Designing a minibinder against an ESAT-6-like protein

Our target is an ESAT-6-like protein from an Erysipelotrichaceae bacterium. The site is mostly helical, a long strip of aromatic and aliphatic side chains with charged residues toward one end.

Target sequence: MRRITVEPEQLELVAGRMEEENDMYIRQFQQLFNLIDVMSASWEGSDRTAFTTQVSAYQDDCRQLSFLCSLYIDFLRNSARAYRDIQDELTSEAMRLVN

The starting binder, 94 residues long: DSDIELLEAEVESAIARLDAVIEEVAKESKSKDKGKKYKKALKIKDKARKKAEEVVDEVKEDPDATRMDVADAMIEVEYISMVAAFEAMLVIKQ

Folding the sequences together gives this model.
Amino acid sequence: MRRITVEPEQLELVAGRMEEENDMYIRQFQQLFNLIDVMSASWEGSDRTAFTTQVSAYQDDCRQLSFLCSLYIDFLRNSARAYRDIQDELTSEAMRLVN
Amino acid sequence: DSDIELLEAEVESAIARLDAVIEEVAKESKSKDKGKKYKKALKIKDKARKKAEEVVDEVKEDPDATRMDVADAMIEVEYISMVAAFEAMLVIKQ
């Protein structure tokens, strides 16, 4: 179903809120993986290597998700700007007609 | 006219940003197949440009197109670019 109305201000508000949540997410997973690094530093054997390899893969996935989120935030902001550009053209045309 | 010029400029801006995302992701890649994956990402960008140009053409060829149709087309161009950035990033990072 198509959107009935879209306001640029609402897109920018959602983008800002998503950015705040994404920044918090980044901090939280960085703290988690730092703790895991500290915990694993005293381990020995092949079980540790398998664990740290899997943890590293999860860390890469977390970074990838935060980057995908940032691409969506950009989409919201560029969409808001596009609507404003069209609105500005309508205003400019109206101003010309007054002359 | 000026609406169509804005839409055409939107395509160029969106593709330039997509190119910047591809370059950034490729710079950080650790894959041993990095060059092959980079070429796949460039093909994704080329396909995204073609899709965006089709959106522009549909608006230009529609005599009933309104200003809101132009705005919707600009959003569609941004959506095409975002999806392409997702696809390119996944290809490069695998």
């Amino acid at each position: 179903m198509r959107r009935i109305t879209v306001e640029p201000e609402q897109l920018e508000l959602v983008a800002g809120r998503m950015e705040e949540e994404n920044d918090m997410y980044i901090r939280q997973f960085q703290q988690l993986f730092n703790l895991i690094d500290v915990m694993s530093a005293s381990w020995e054997g092949s079980d540790r290597t398998a664990f740290t390899t899997q943890v590293s893969a999860y860390q890469d996935d977390c970074r990838q998700l935060s980057f995908l989120c940032s691409l969506y935030i950009d989409f919201l902001r560029n969409s808001a700007r596009a609507y404003r550009d069209i609105q500005d053209e309508l205003t400019s045309e109206a101003m010309r007609l007054v002359n | 006219d000026s609406d169509i010029e804005l839409l055409e400029a939107e395509v160029e801006s969106a593709i330039a940003r997509l190119d910047a995302v591809i370059e950034e992701v490729a710079k950080e890649s650790k894959s041993k197949d990095k060059g092959k994956k980079y070429k796949k990402a460039l093909k994704i960008k080329d396909k995204a440009r073609k899709k965006a140009e089709e959106v522009v053409d549909e608006v230009k060829e529609d005599p009933d197109a309104t200003r809101m149709d132009v705005a919707d087309a600009m959003i569609e161009v941004e959506y095409i670019s975002m999806v392409a950035a997702f696809e390119a990033m996944l290809v490069i990072k695998q």

Helix 3 of the binder lies along this strip, from target Q64 to E93, with helix 1 alongside. Every structure and outcome here comes from computation, not from measurement. In each round, swaps are made in the best binder so far, which we call the working design, and they carry forward only if they improve on it.

Q: Were the binder to carry R67H/M74T, how would it fare against the starting design?

A: Far worse, by prediction. On helix 3, R67 rests against target L90 and forms a salt bridge with target E93, while M74 covers target A82 and I86. The variant has no reliable placement, so its contacts are unknown. Histidine is shorter than arginine and mostly neutral, and threonine offers less nonpolar surface than methionine, so either swap could be responsible.

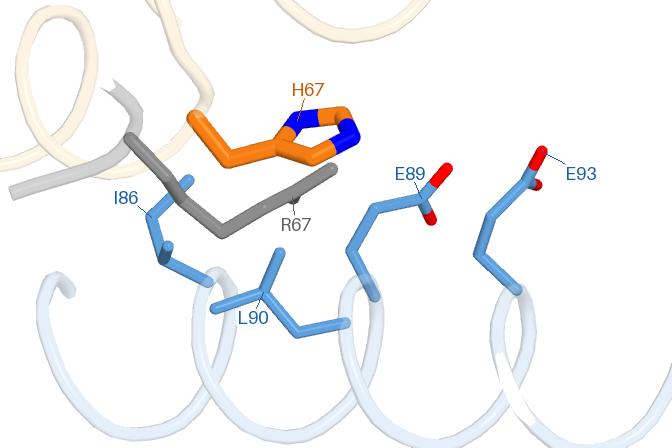
R67H is shown with the old side chain in gray, the new in orange, and target I86, E89, L90 and E93 in blue. In every panel, a dashed line is a polar contact in that particular model; only those that persist from model to model count as bonds in the text.

Q: Would R17Y/V21F leave predicted binding any different from that of the working design?

A: Yes, predicted binding is much weaker. On helix 1, R17 sits near the like-charged target R81, and V21 nestles against target F67 and L71. No dependable complex emerges afterward. The new rings may crowd the interface, but we cannot separate their effects.

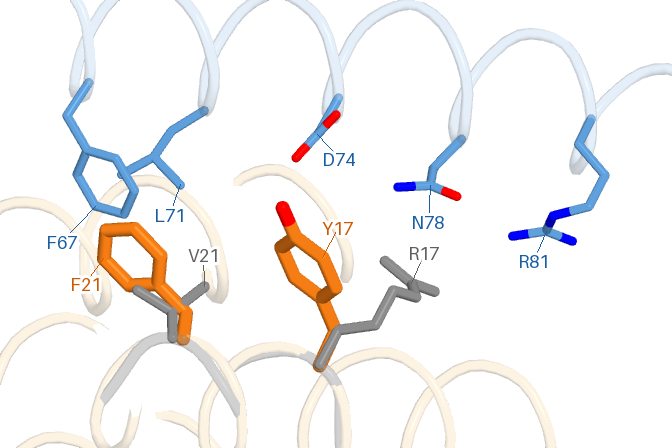
R17Y/V21F is overlaid on the earlier design's pose, near target F67, L71 and R81.

Q: After A71V/K93R, how well is this binder predicted to bind?

A: It is expected to bind far less well. On helix 3, A71 tucks against target Y83 and I86, whereas K93 only grazes target Q64. The variant's position is uncertain. Branched valine may not fit where alanine does, though that swap is not tested alone.

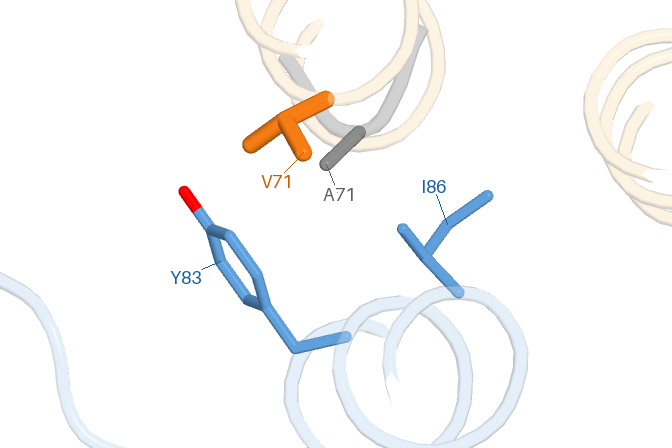
A71V is overlaid on the earlier design's pose, beside target Y83 and I86.

Q: Can you tell me whether the M82R variant is expected to bind less or more avidly than the working design?

A: Much less avidly, as computed. M82, on helix 3, lies against the rings of target Y72 and F75, and with arginine there the binder finds no convincing fit. The likely reason is the cost of burying a charge where a flexible, nonpolar side chain sits comfortably.

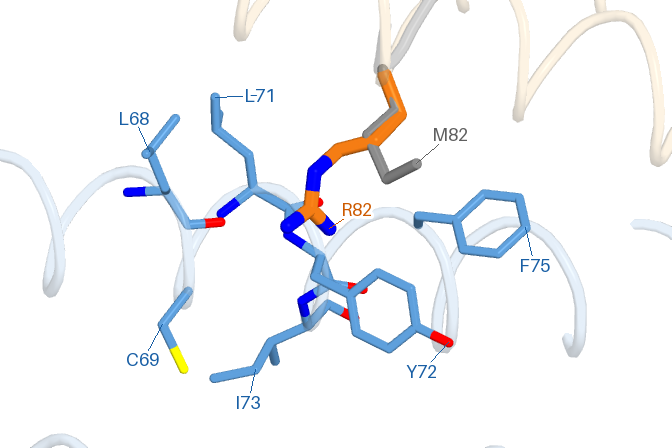
M82R is superimposed on the earlier pose, among target L68, L71, Y72 and F75.

Q: Would the M74V/F86R variant be predicted to bind better or less well than the working design?

A: It is predicted to bind far more weakly. On helix 3, V74 keeps methionine's contact with target A82 but loses target I86, and R86 keeps phenylalanine's contact with target L68 but loses target L71. Binder A85 now touches target L71, while binder V21 leaves it. Binder E10 and E78 also lose their salt bridges to target R81, suggesting that the pair of swaps shifts the wider interface.

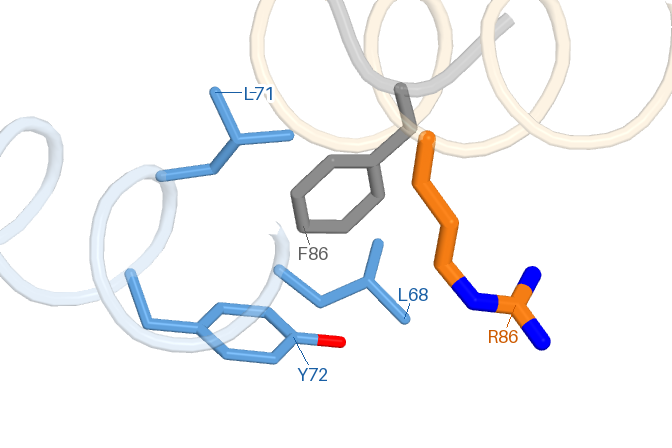
F86R is shown with target L68, L71 and Y72.

Q: Were the binder to carry E10Y, how would it fare relative to the working design?

A: The prediction is far worse. E10, on helix 1, forms a salt bridge with target R81 while lying near the like-charged target D85. The tyrosine variant cannot be placed reliably. Losing the bridge, or adding bulk, apparently outweighs any relief from repulsion.

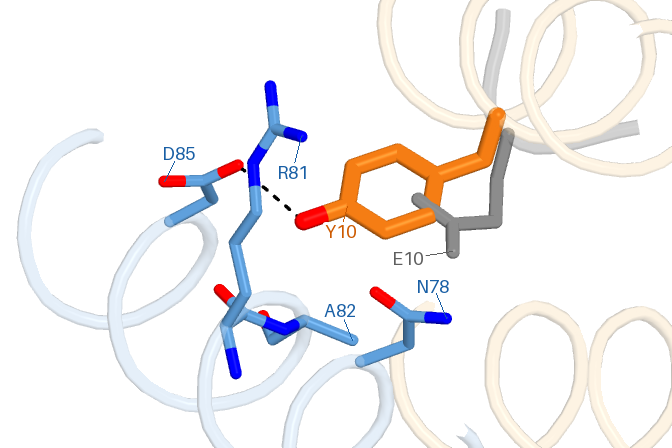
E10Y is shown with target N78, R81, A82 and D85.

Q: Would A71K/K93A make any difference to predicted binding?

A: Yes, modelled binding is far weaker, and the complex is left ill defined. A long, charged lysine replaces the alanine against target Y83 and I86, and the lysine that brushes target Q64 is trimmed away. Crowding at binder position 71 is again plausible, but unproven.

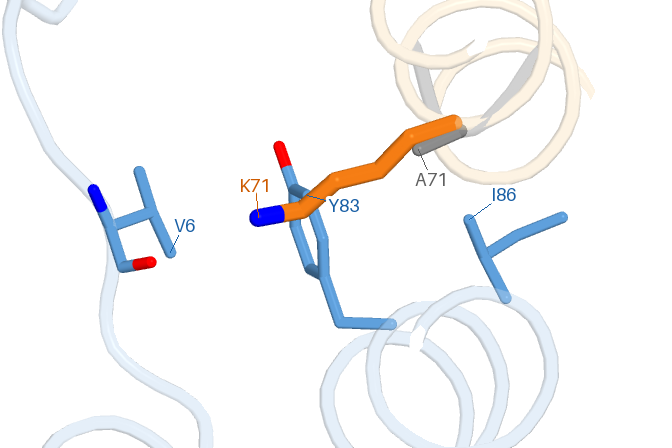
A71K is overlaid on the earlier pose, near target V6, Y83 and I86.

Q: After R17L, how well is this binder expected to bind?

A: Far less well than before, by prediction. Removing a positive charge from helix 1 near target R81 ought to ease repulsion, yet no trustworthy arrangement results. The contacts do not explain this outcome.

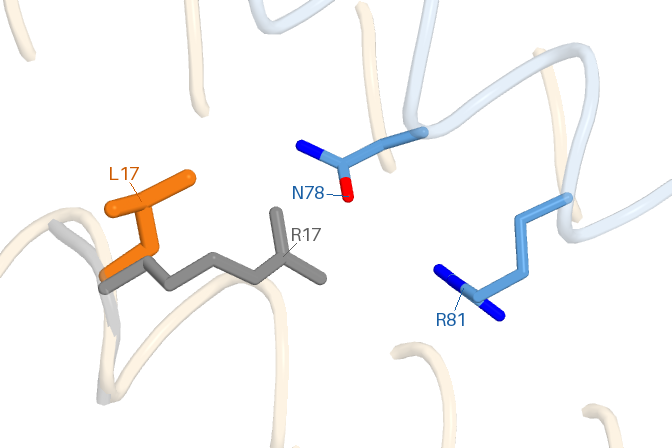
R17L is superimposed on the earlier pose, beside target N78 and R81.

Q: Would you say the D72N/F86Y variant is predicted to bind less or more avidly than the working design?

A: It is computed to bind much less avidly. On helix 3, D72 hydrogen-bonds to target Y83, and F86 leans on target L68 and L71. Where the variant sits is unclear. Asparagine may accept that hydrogen bond less well, or tyrosine's hydroxyl may be awkward among the leucines.

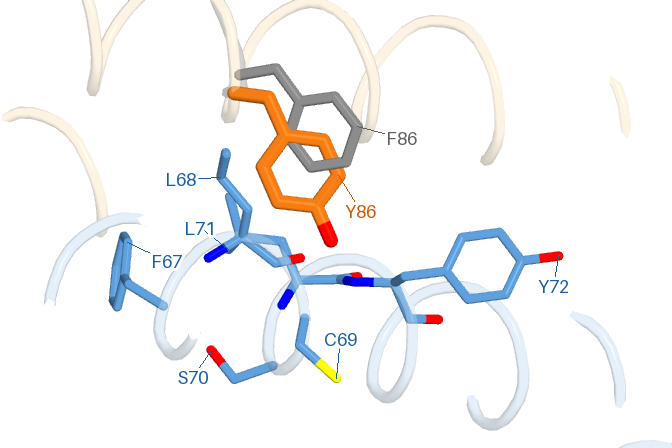
F86Y is overlaid on the earlier pose, with target F67, L68, L71 and Y72.

Q: Would the A71V/K93H variant be expected to bind more strongly or more weakly than the working design?

A: It is predicted to bind much more weakly, again without a credible placement. Whether binder K93, at the fringe near target Q64, becomes arginine, alanine or histidine, the outcome is alike. Suspicion therefore falls on enlarging binder A71 against target Y83 and I86, although each of these variants also loses K93.

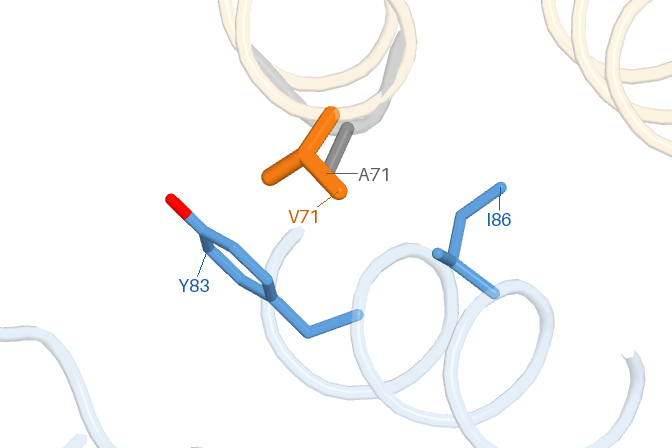
A71V is superimposed on the earlier pose, facing target Y83 and I86.

Q: Were the binder to carry S2N, how would it fare?

A: On par with the working design, by prediction. At the start of helix 1, asparagine preserves serine's hydrogen bond to target E89 and adds some packing there, while binder M82 picks up target L71. These gains make no clear difference, and the starting sequence remains our working design.

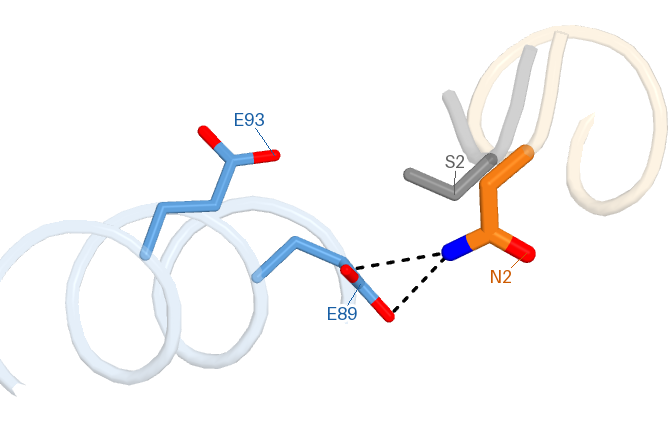
S2N is shown with target E89 and E93.

Q: Would I75V leave modelled binding any different?

A: Yes, the variant is predicted to bind more strongly. On helix 3, valine meets target F75, S79 and Y83 just as isoleucine does, and binder V21 loses touch with target L71. The contacts alone do not account for the gain, though a smaller side chain may let the helix settle more comfortably. I75V joins the working design.

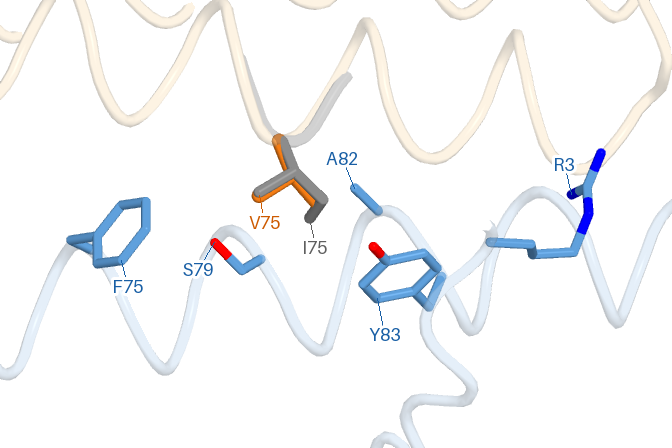
I75V is shown among target R3, F75, S79, A82 and Y83.

Q: After S2R/F86K, how well is this binder predicted to bind?

A: Better than before, as modelled. R2 trades serine's hydrogen bond for packing and a salt bridge with target E89. Binder K86 keeps the contact with target L68 and gives up target L71. Lysine's carbon chain may lie along the leucine with its charge in water. We cannot divide the credit, and both swaps carry forward.

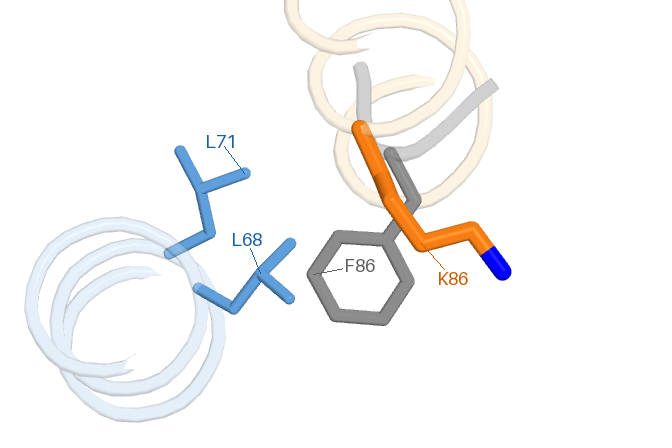
F86K is shown beside target L68 and L71.

Q: May I ask whether the R2S/R67L variant is expected to bind less or more avidly than the working design?

A: About equally, by prediction. S2 returns to a hydrogen bond with target E89. Binder L67 still lies against target E89 and L90 but lacks arginine's salt bridge to target E93. The bridges at this end thus seem dispensable, unless leucine compensates for their loss. The working design keeps both arginines.

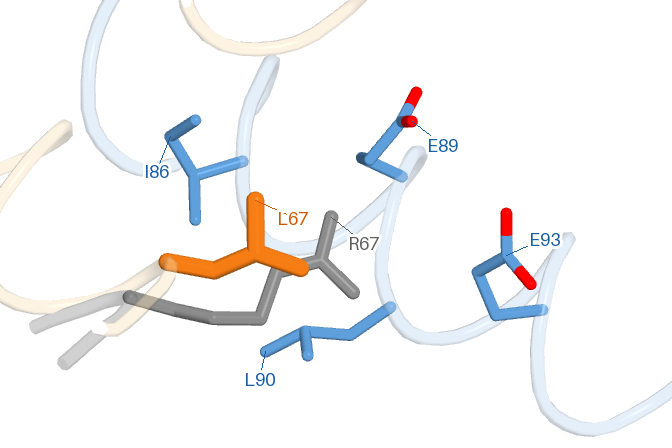
R67L is shown with target I86, E89, L90 and E93.

Q: Would the V25L/M89Y variant be predicted to bind better or less well than the working design?

A: It is predicted to bind better. On helix 1, L25 keeps valine's contact with target F67. On helix 3, M89 touches target F67 and L68, whereas Y89 touches target Q64 and F67. The larger side chains may together enclose that phenylalanine more fully, though neither is tested alone. Both enter the working design.

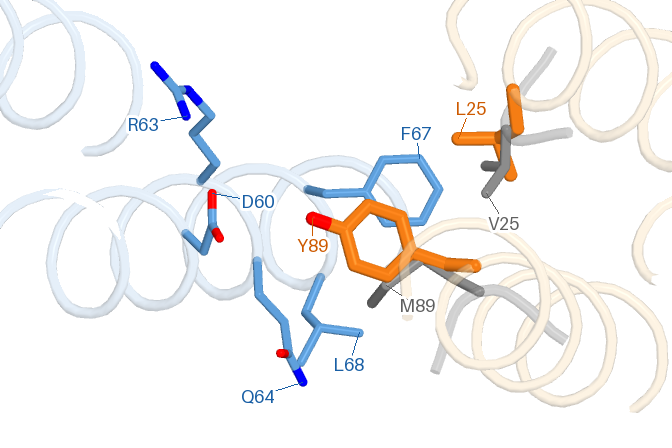
V25L/M89Y is shown with target D60, R63, Q64, F67 and L68.

Q: Were the binder to carry D3L/E61A, how would it fare against the working design?

A: It is expected to fare worse. D3, on helix 1, touches target I86 near the like-charged target E93, while L3 meets target E89 instead. Binder L6 also reaches target E89, and binder R67 loses its salt bridge to target E93. That rearrangement may be the cost. Binder position 61, on helix 2, has no lasting target contact either way, but an indirect effect remains possible.

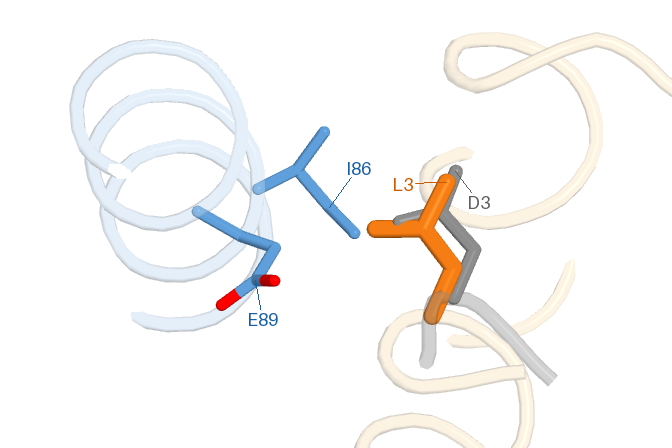
D3L is shown beside target I86 and E89.

Q: Would K50E/E54K change how the binder is expected to bind?

A: No, predicted binding is essentially unchanged. Both positions lie on helix 2, with no consistent target contact before or after, and the exchange preserves net charge, which may be why it matters so little. Binder L6 gains contact with target E89, but the working design stands.

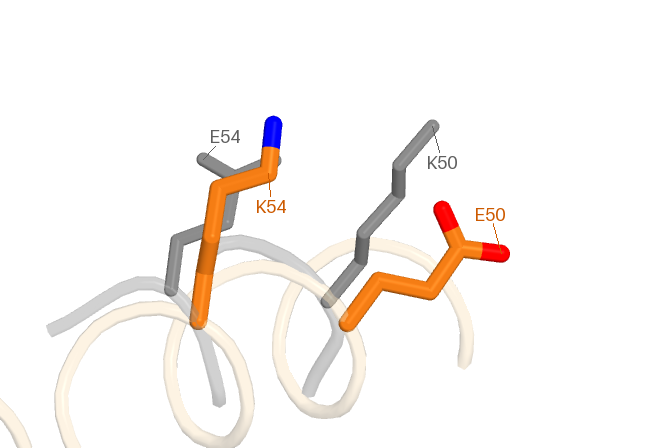
K50E/E54K is shown with no target residue near enough to draw.

The best design overall carries S2R/V25L/I75V/F86K/M89Y. It is predicted to bind far better than the start, and its interface is modelled with confidence.

Final sequence: DRDIELLEAEVESAIARLDAVIEELAKESKSKDKGKKYKKALKIKDKARKKAEEVVDEVKEDPDATRMDVADAMVEVEYISMVAAKEAYLVIKQ

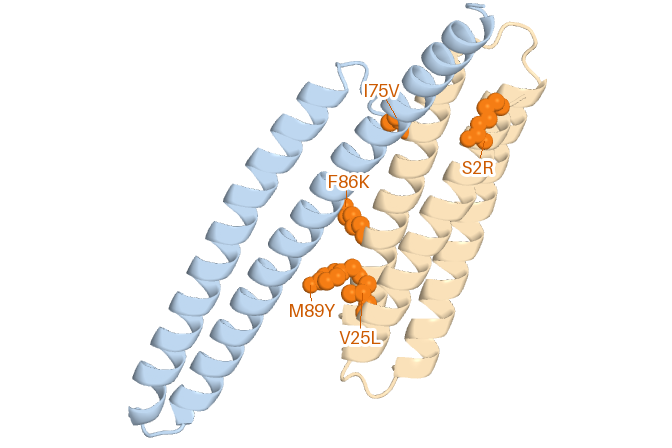
The whole final complex shows the target in pale blue and the binder in pale orange, with side chains changed from the start as orange spheres.

So what does this target want? The predictions favor a closely fitted, largely nonpolar face on binder helix 3. That means a small alanine at 71 against target Y83 and I86, valine rather than isoleucine at 75, and methionine rather than arginine at 82 against target Y72 and F75. Binder D72 and M74 are worth keeping, though the evidence comes from paired swaps. Around target F67, binder L25 and Y89 are favored together.

Along the polar edge, the predictions favor keeping binder E10, which joins binder E78 in pairing with target R81, and keeping binder R17 despite its like charge. Binder R2 and K86 are favored as a pair, while position 2 also accepts small polar residues and position 67 can accept leucine, at least alongside S2. The predictions argue against enlarging binder position 71, putting a charge at 82, or replacing the charged residues at 10 and 17, and perhaps 3, with hydrophobic ones merely because a like charge lies nearby.